The target is an imm11 family protein from Cytophagales.

Target sequence: MDKVYKLSHDYNHSGDPERDAFHVPFEGDNNISAYMIDTEMYGSDLLPDRIYFQANFQLIPSYDYPLTDLNIPVMHRRMLDVFLSLGEIKYEGIPVIMIDDTYLDKRFDDSGNLDPLVPKNEDYLAVRLTDGLYDFLDLDNSEYRPSRVNPNIPSRIRKAVLKKADQGFPPLFRVKFTPSTLFISQAAKEALEVNNIKGCVFEEVEVSKT

Starting binder sequence: MLTPKEELEKVIFKVGEEGFYELYKLAKERLLSLDEEEAYNLMMVIDEGFKIDDEDEFEDYVYDYIKEN

Predicted structure:
Amino acid sequence: MDKVYKLSHDYNHSGDPERDAFHVPFEGDNNISAYMIDTEMYGSDLLPDRIYFQANFQLIPSYDYPLTDLNIPVMHRRMLDVFLSLGEIKYEGIPVIMIDDTYLDKRFDDSGNLDPLVPKNEDYLAVRLTDGLYDFLDLDNSEYRPSRVNPNIPSRIRKAVLKKADQGFPPLFRVKFTPSTLFISQAAKEALEVNNIKGCVFEEVEVSKT
Amino acid sequence: MLTPKEELEKVIFKVGEEGFYELYKLAKERLLSLDEEEAYNLMMVIDEGFKIDDEDEFEDYVYDYIKEN
């Protein structure tokens, strides 16, 4: 099975605004998205110990793959376990603490400590992939604008076509030139479906015949 | 309170998040050489660029500024 899919969030879970969880700023987490974009510059010693989100506690149990306002994937531990059952994934998990968005009292003291009485959910992780970027993009068959910085490589990719992976596609991975996009193997898609993992949308990605 | 260089770094990350990875790398490299006034100016250019609806025009706008300044 050589099929591969783009992993996206199911937007139909969210109302207005269209997010399932929102980042609650915390000391040391100003540049969280950088850890996904530029893993060579931002090593693990710069990762925050935890990331706080607020969410509707009546809805969040319905989402193993919640859409947040940060560019780092957040997933329920059971979703990550599905990926790990299919093969080695090099990643760092950052503990996520979901806070009930209806809690009206002060949540944090002046030192940044969460009040022990605040309702919280710790079943989720932010997942930072550390295995680098795979060279799967088929530039000849993909649609993109050449970069103004380097005309030999893509700027924005309008349609990604991947090369055939001789060893098969990894369960969960990223591709050179589009580091913010998550791709999954067909085996991973099927495993997520069999395990009733909720909140995912899968878009099949063309694989070239070469 | 963030300094102009710190504010600039935040908008540069937004450039990368929007999918302009090569422009992000160029701006990050430039940040290393900028003083605070220069950082403020580039930050304002990038912020103004984000008001442009056309993504190709955005990339051209920011790139042309960096190349010439």

Every structure and binding outcome here comes from prediction, not measurement.

The L26M variant is predicted to engage the target about as strongly as the parent sequence, at this point the starting binder. In the binder's second helix, L26 only grazes the target's V149, while methionine rests against it. The extra contact brings no clear benefit, and the change is not kept.

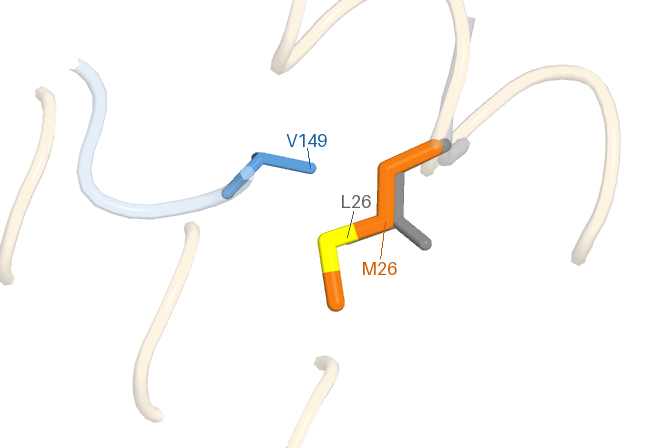
L26M beside the target's V149, with the old side chain gray, the new one orange and target residues blue. Only one of the repeated predictions is pictured each time, with dashes for its possible hydrogen bonds; the text follows the consensus of the predictions, so the two can differ.

The binder with Y21N+D56Y+Y63L is predicted to fall far below the parent sequence. Binder Y21 had packed on the target's I37 and P179, D56 had formed salt bridges with the target's R145 and R158, and Y63 had lain against the target's R148 and V149. The variant has no reliable bound model. Losing two aromatic contacts and a complementary charge could explain this, but their effects cannot be separated.

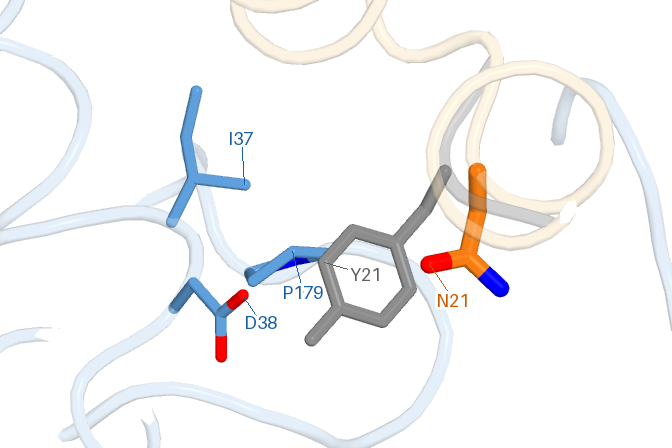
Y21N laid onto the parent's pose, near the target's I37, D38 and P179.

In the calculations, E17R+D56E+Y63L weakens binding sharply. Binder E17 had hydrogen-bonded to the target's S33 and touched its N71. The variant reverses that charge, lengthens the acid at 56 and again removes the ring at 63. With no credible complex to inspect, the cause stays open.

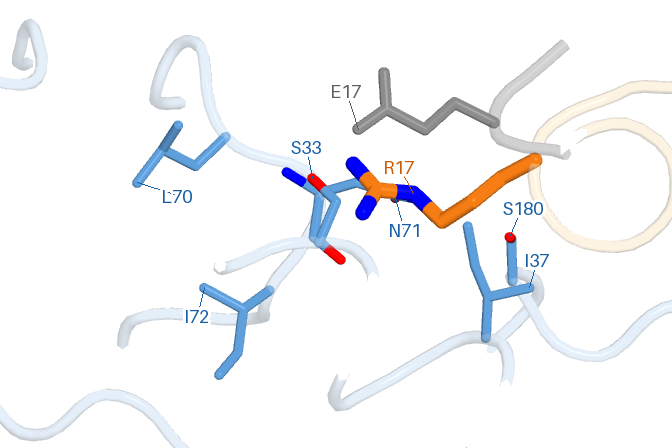
E17R laid onto the parent's pose, near the target's S33, L70, N71 and S180.

F13E+E37D+Y63E is expected to weaken the complex greatly, and no dependable pose emerges. Binder F13, in the first helix, had packed on the target's N31, A34 and Y42, whereas binder E37 had no lasting contact. Replacing two interface rings with acids probably sacrifices packing, even though position 63 faces an arginine.

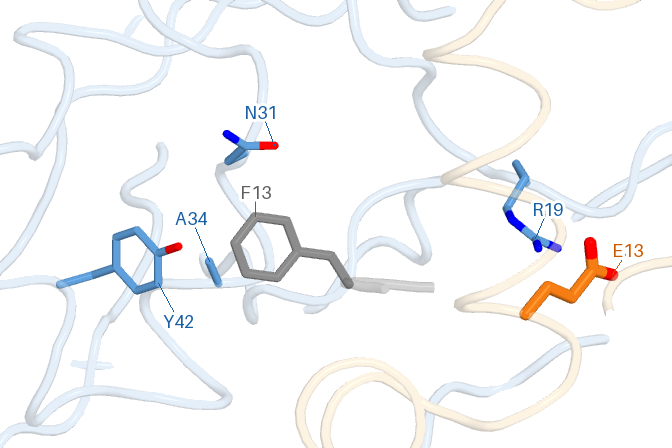
F13E laid onto the parent's pose, near the target's N31, A34 and Y42.

Should K10L be made, predicted recognition of the target improves. The lysine had brushed the target's N31, and the leucine lies only loosely by its R19, D69 and N71, but the whole binder shifts. Binder F13 moves from the target's N31 and A34 to its N71 and S180, and binder E17 loses its hydrogen bond to S33. Binder G19 gains a backbone hydrogen bond with the target's I157. The benefit seems to come from this new seating more than from leucine's own contacts. The variant becomes the parent sequence.

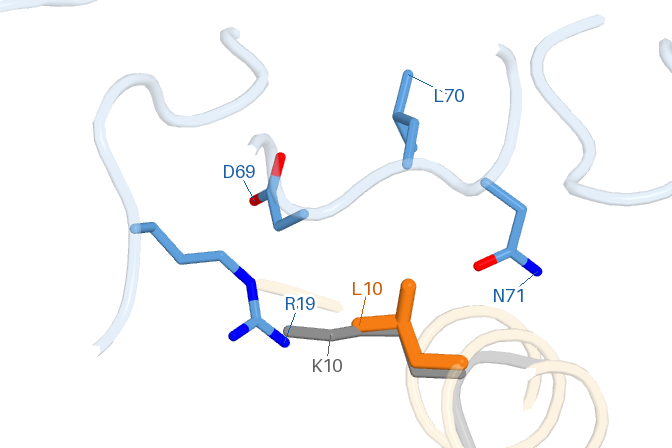
K10L with the old binder laid onto the new pose, near the target's R19, D69, L70 and N71.

The E6S+G16S+D60Q variant is predicted to engage the target less strongly than the parent sequence. Both serines make only glancing contacts. Binder D60 had formed salt bridges with the target's R145 and R148, while neutral glutamine offers just a hydrogen bond to R148. The pose also shifts: binder G19 trades the target's I157 for S155 and R156, and binder Y21 loses its backbone bond to S155. Both the lost charge and the altered pairing may contribute.

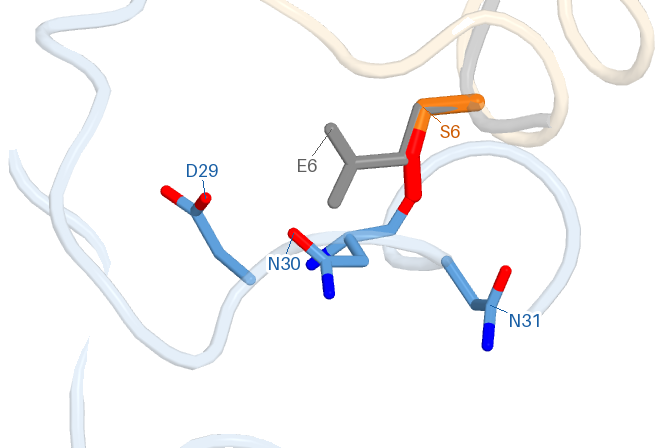
E6S with the old binder laid onto the new pose, near the target's D29, N30 and N31.

The binder with E18F+E22R+K28R is predicted to underperform the parent sequence by a wide margin, with no trustworthy pose. Binder E18 had made a backbone hydrogen bond to the target's R156, E22 had bonded to the target's S147 and S155, and K28 had paired with the target's D38. Removing two acids and adding an arginine near this arginine-rich stretch of the target is a plausible cause.

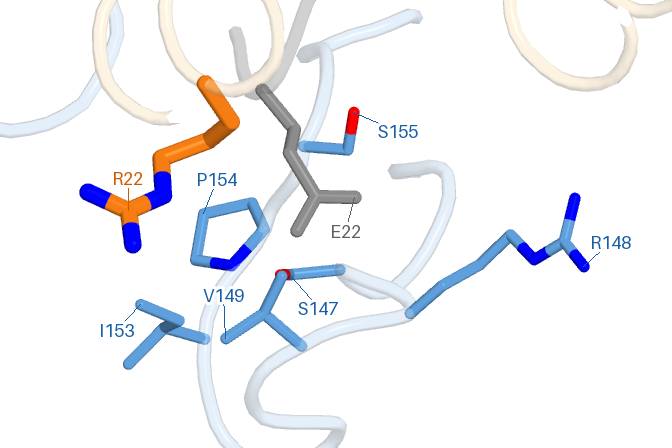
E22R beside the target's S147, R148, V149 and S155.

L10K+E55R+D60G is computed to weaken binding severely. At binder position 55, a salt bridge with the target's R156 becomes a close approach of two positive charges. Glycine at 60 gives up the bridges to the target's R145 and R148. The restored K10 has no stable contact, and binder F13 returns to the target's N31 and A34. The variant thus undoes the earlier reseating and spoils charge pairing, and either could be costly.

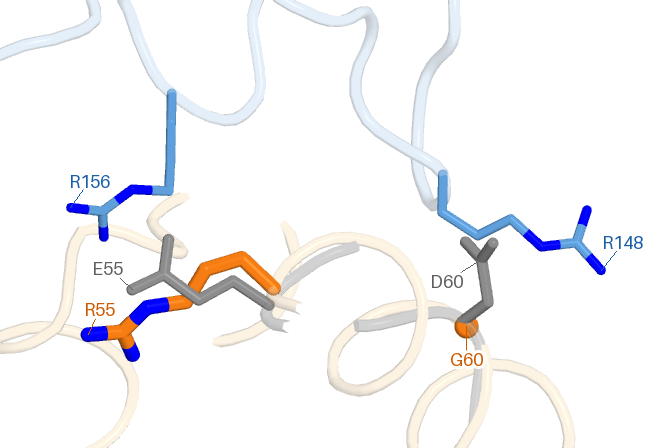
E55R and D60G with the old binder laid onto the new pose, near the target's R148 and R156.

Y24F is expected to weaken the complex. Both rings pack on the target's P179 from the binder's second helix, and the only contact lost is between binder K28 and the target's M41. The contacts do not clearly explain why removing the hydroxyl hurts here, and the parent sequence stands.

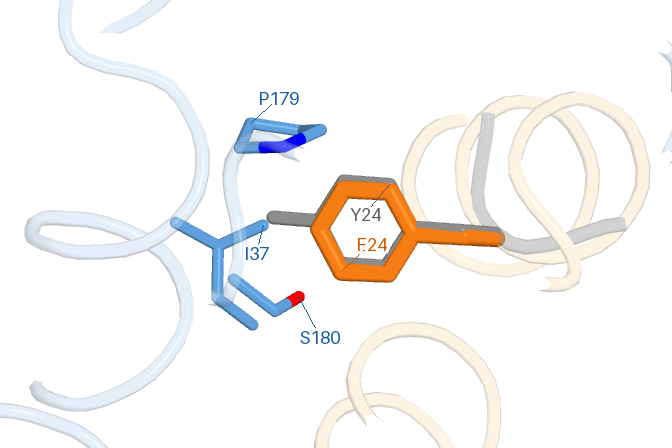
Y24F beside the target's I37, P179 and S180.

With E9A+Y24F+E59D, recognition of the target is predicted to improve. Binder E9 had hydrogen-bonded to the target's S33, A34 and N71, whereas the small alanine packs on S33 and M36. The pose shifts, bringing binder E6 onto the target's I32 and M36, and binder L10 onto M36. Binder F24 touches the target's T39 as well as P179. The shorter D59 keeps a hydrogen bond to the target's S155 but loses the bridge to R145, and backbone bonds made by binder residues 18, 19 and 21 are lost.

Closer nonpolar packing along the first helix may outweigh those losses, though no single change can be credited. All three carry forward, including Y24F, which was unfavorable alone.

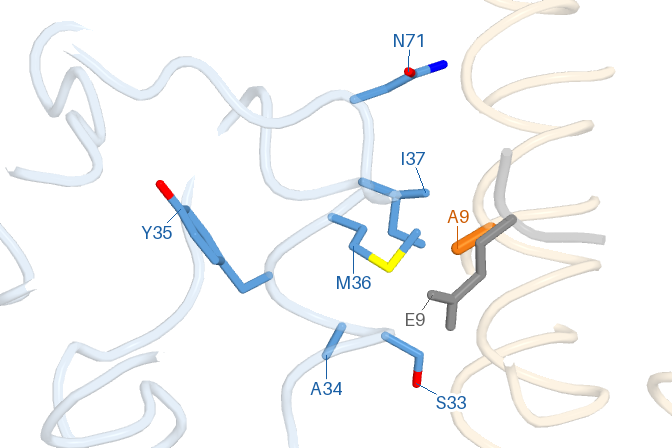
E9A beside the target's S33, A34, M36 and N71.

The E6Q+K25E variant is predicted to engage the target more strongly than the parent sequence. Binder Q6 packs on the target's I32 and M36 just as the glutamate did, and neither residue at 25 makes a persistent contact. The visible difference is in the backbone pairing. Binder E18, G19 and Y21 regain bonds to the target's R156, I157 and S155, respectively. These replace backbone bonds from binder E18 to I157 and binder F20 to S155, and the salt bridge from E18 to R156 also goes. A neutral residue may suit the nonpolar patch better, or an acid at 25 may complement the target's arginines from a distance. Both changes are kept.

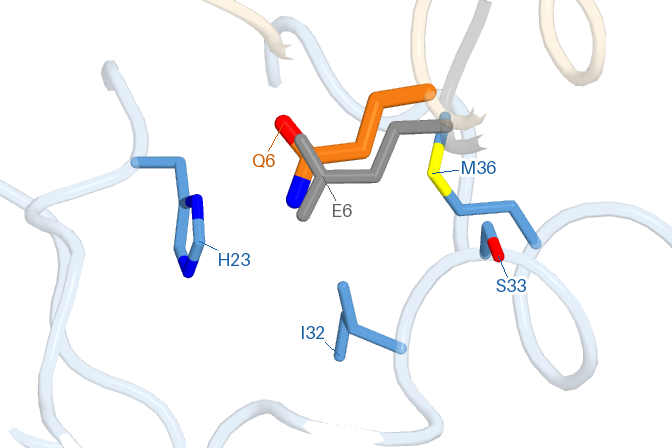
E6Q beside the target's H23, I32, S33 and M36.

The binder with I12V+F13W is predicted to trail the parent sequence badly. The shorter valine no longer reaches the target's I37. Tryptophan still packs on the target's N71 and S180 but lacks the backbone hydrogen bond F13 made to S180, and binder L10 loses the target's L70 and N71. Despite small gains elsewhere, this suggests that the first helix is sensitive to side-chain size.

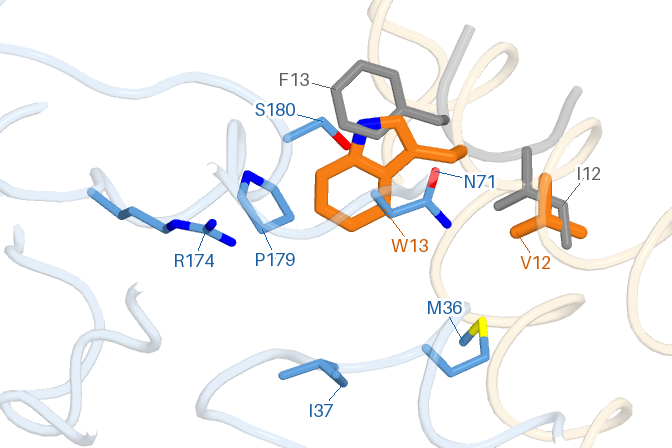
F13W and I12V near the target's M36, I37, N71 and S180.

In the calculations, E55D leaves binding essentially unchanged. Both acids form a salt bridge with the target's R156, so charge appears to matter more than length at this binder position. Binder L32 loses its contact with the target's M41, and the change is not adopted.

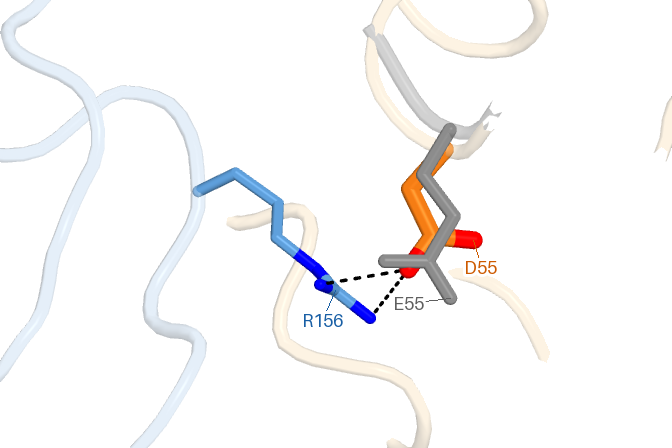
E55D beside the target's R156.

A9L+E22R is expected to weaken the complex drastically, leaving no convincing pose. Binder E22 had hydrogen-bonded to the target's S147 and the backbone of R148, and also formed a salt bridge with R148. An arginine there would face a like charge. Leucine at binder position 9 may also crowd the target's S33 and M36, where alanine had fitted.

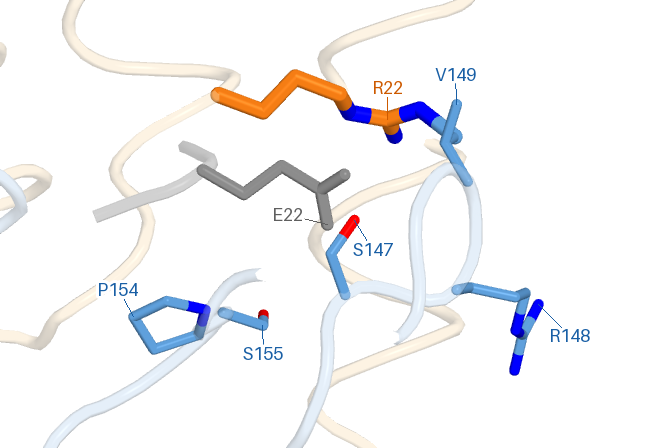
E22R near the target's S147, R148, P154 and S155.

Should K5I+E22Q be made, predicted recognition deteriorates steeply, and the binder cannot be placed reliably. Binder K5 had only skimmed the target's S33, which makes E22Q the likelier cause. Glutamine keeps roughly the shape of glutamate but cannot form its salt bridge with the target's R148. This fits both variants carrying E22R, although position 22 is never changed alone.

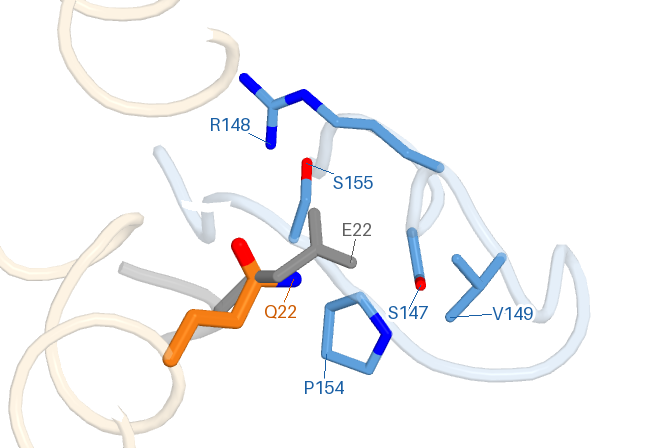
E22Q laid onto the parent's pose, near the target's S147, R148 and S155.

The L31P variant is predicted to engage the target far less strongly than the parent sequence and yields no credible complex. Binder L31 had packed on the target's I37. Proline shortens that side chain and lacks the backbone NH that a helix uses, so it probably distorts the second helix too.

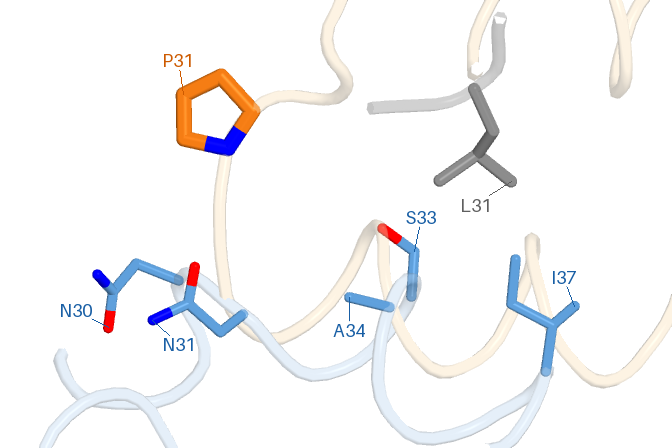
L31P laid onto the parent's pose, near the target's S33, A34 and I37.

The binder with E18Q+G19I+F20D is predicted to fare much worse than the parent sequence, again without a dependable pose. Binder E18 and G19 had made backbone bonds to the target's R156 and I157, and F20 had packed on R156. Branched isoleucine may not permit the turn that glycine allows between the first two helices, and aspartate removes the ring. Either could disrupt the pairing.

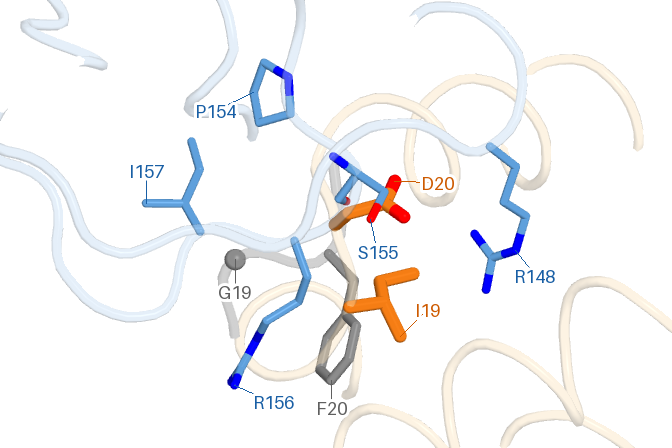
F20D and G19I laid onto the parent's pose, near the target's S155, R156 and I157.

The best design carries E6Q+E9A+K10L+Y24F+K25E+E59D and is predicted, with a confidently modelled interface, to bind far better than the starting binder.

Final binder sequence: MLTPKQELALVIFKVGEEGFYELFELAKERLLSLDEEEAYNLMMVIDEGFKIDDEDEFDDYVYDYIKEN

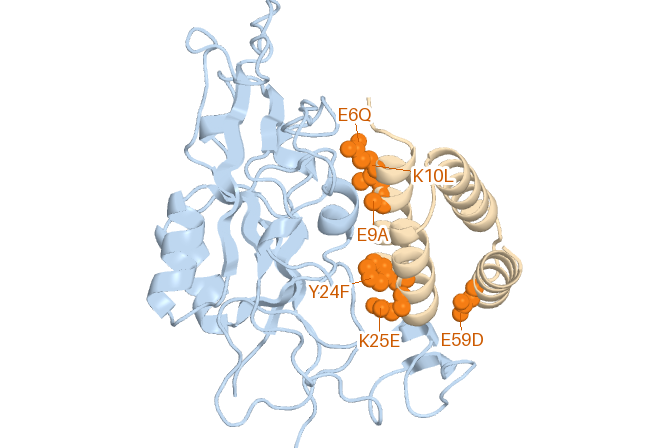
The final complex, with the target pale blue, the binder pale orange and side chains that differ from the start as orange spheres.

The predictions favor a binder that covers the target's I32, M36, I37, L70 and N71 with uncharged, well-sized side chains: Q6, a small A9, L10, I12 and F13 from the first helix, with L31 from the second. Binder rings at 21 and 24 cover the target's P179, and Y21 also reaches its P154 and F177. Binder residues 18 to 22, including G19 and F20, pair with the target's strand from S155 to I157.

The target's R145, R148, R156 and R158 call for acids, supplied by binder positions 22, 55, 56, 59 and 60, with either glutamate or aspartate serving at 55. Binder Y63 rests on the target's R148. The predictions argue against proline at 31 and, on the evidence of combined changes, against neutralizing or reversing those acids, removing interface rings, or adding bulk at 9, 13 or 19.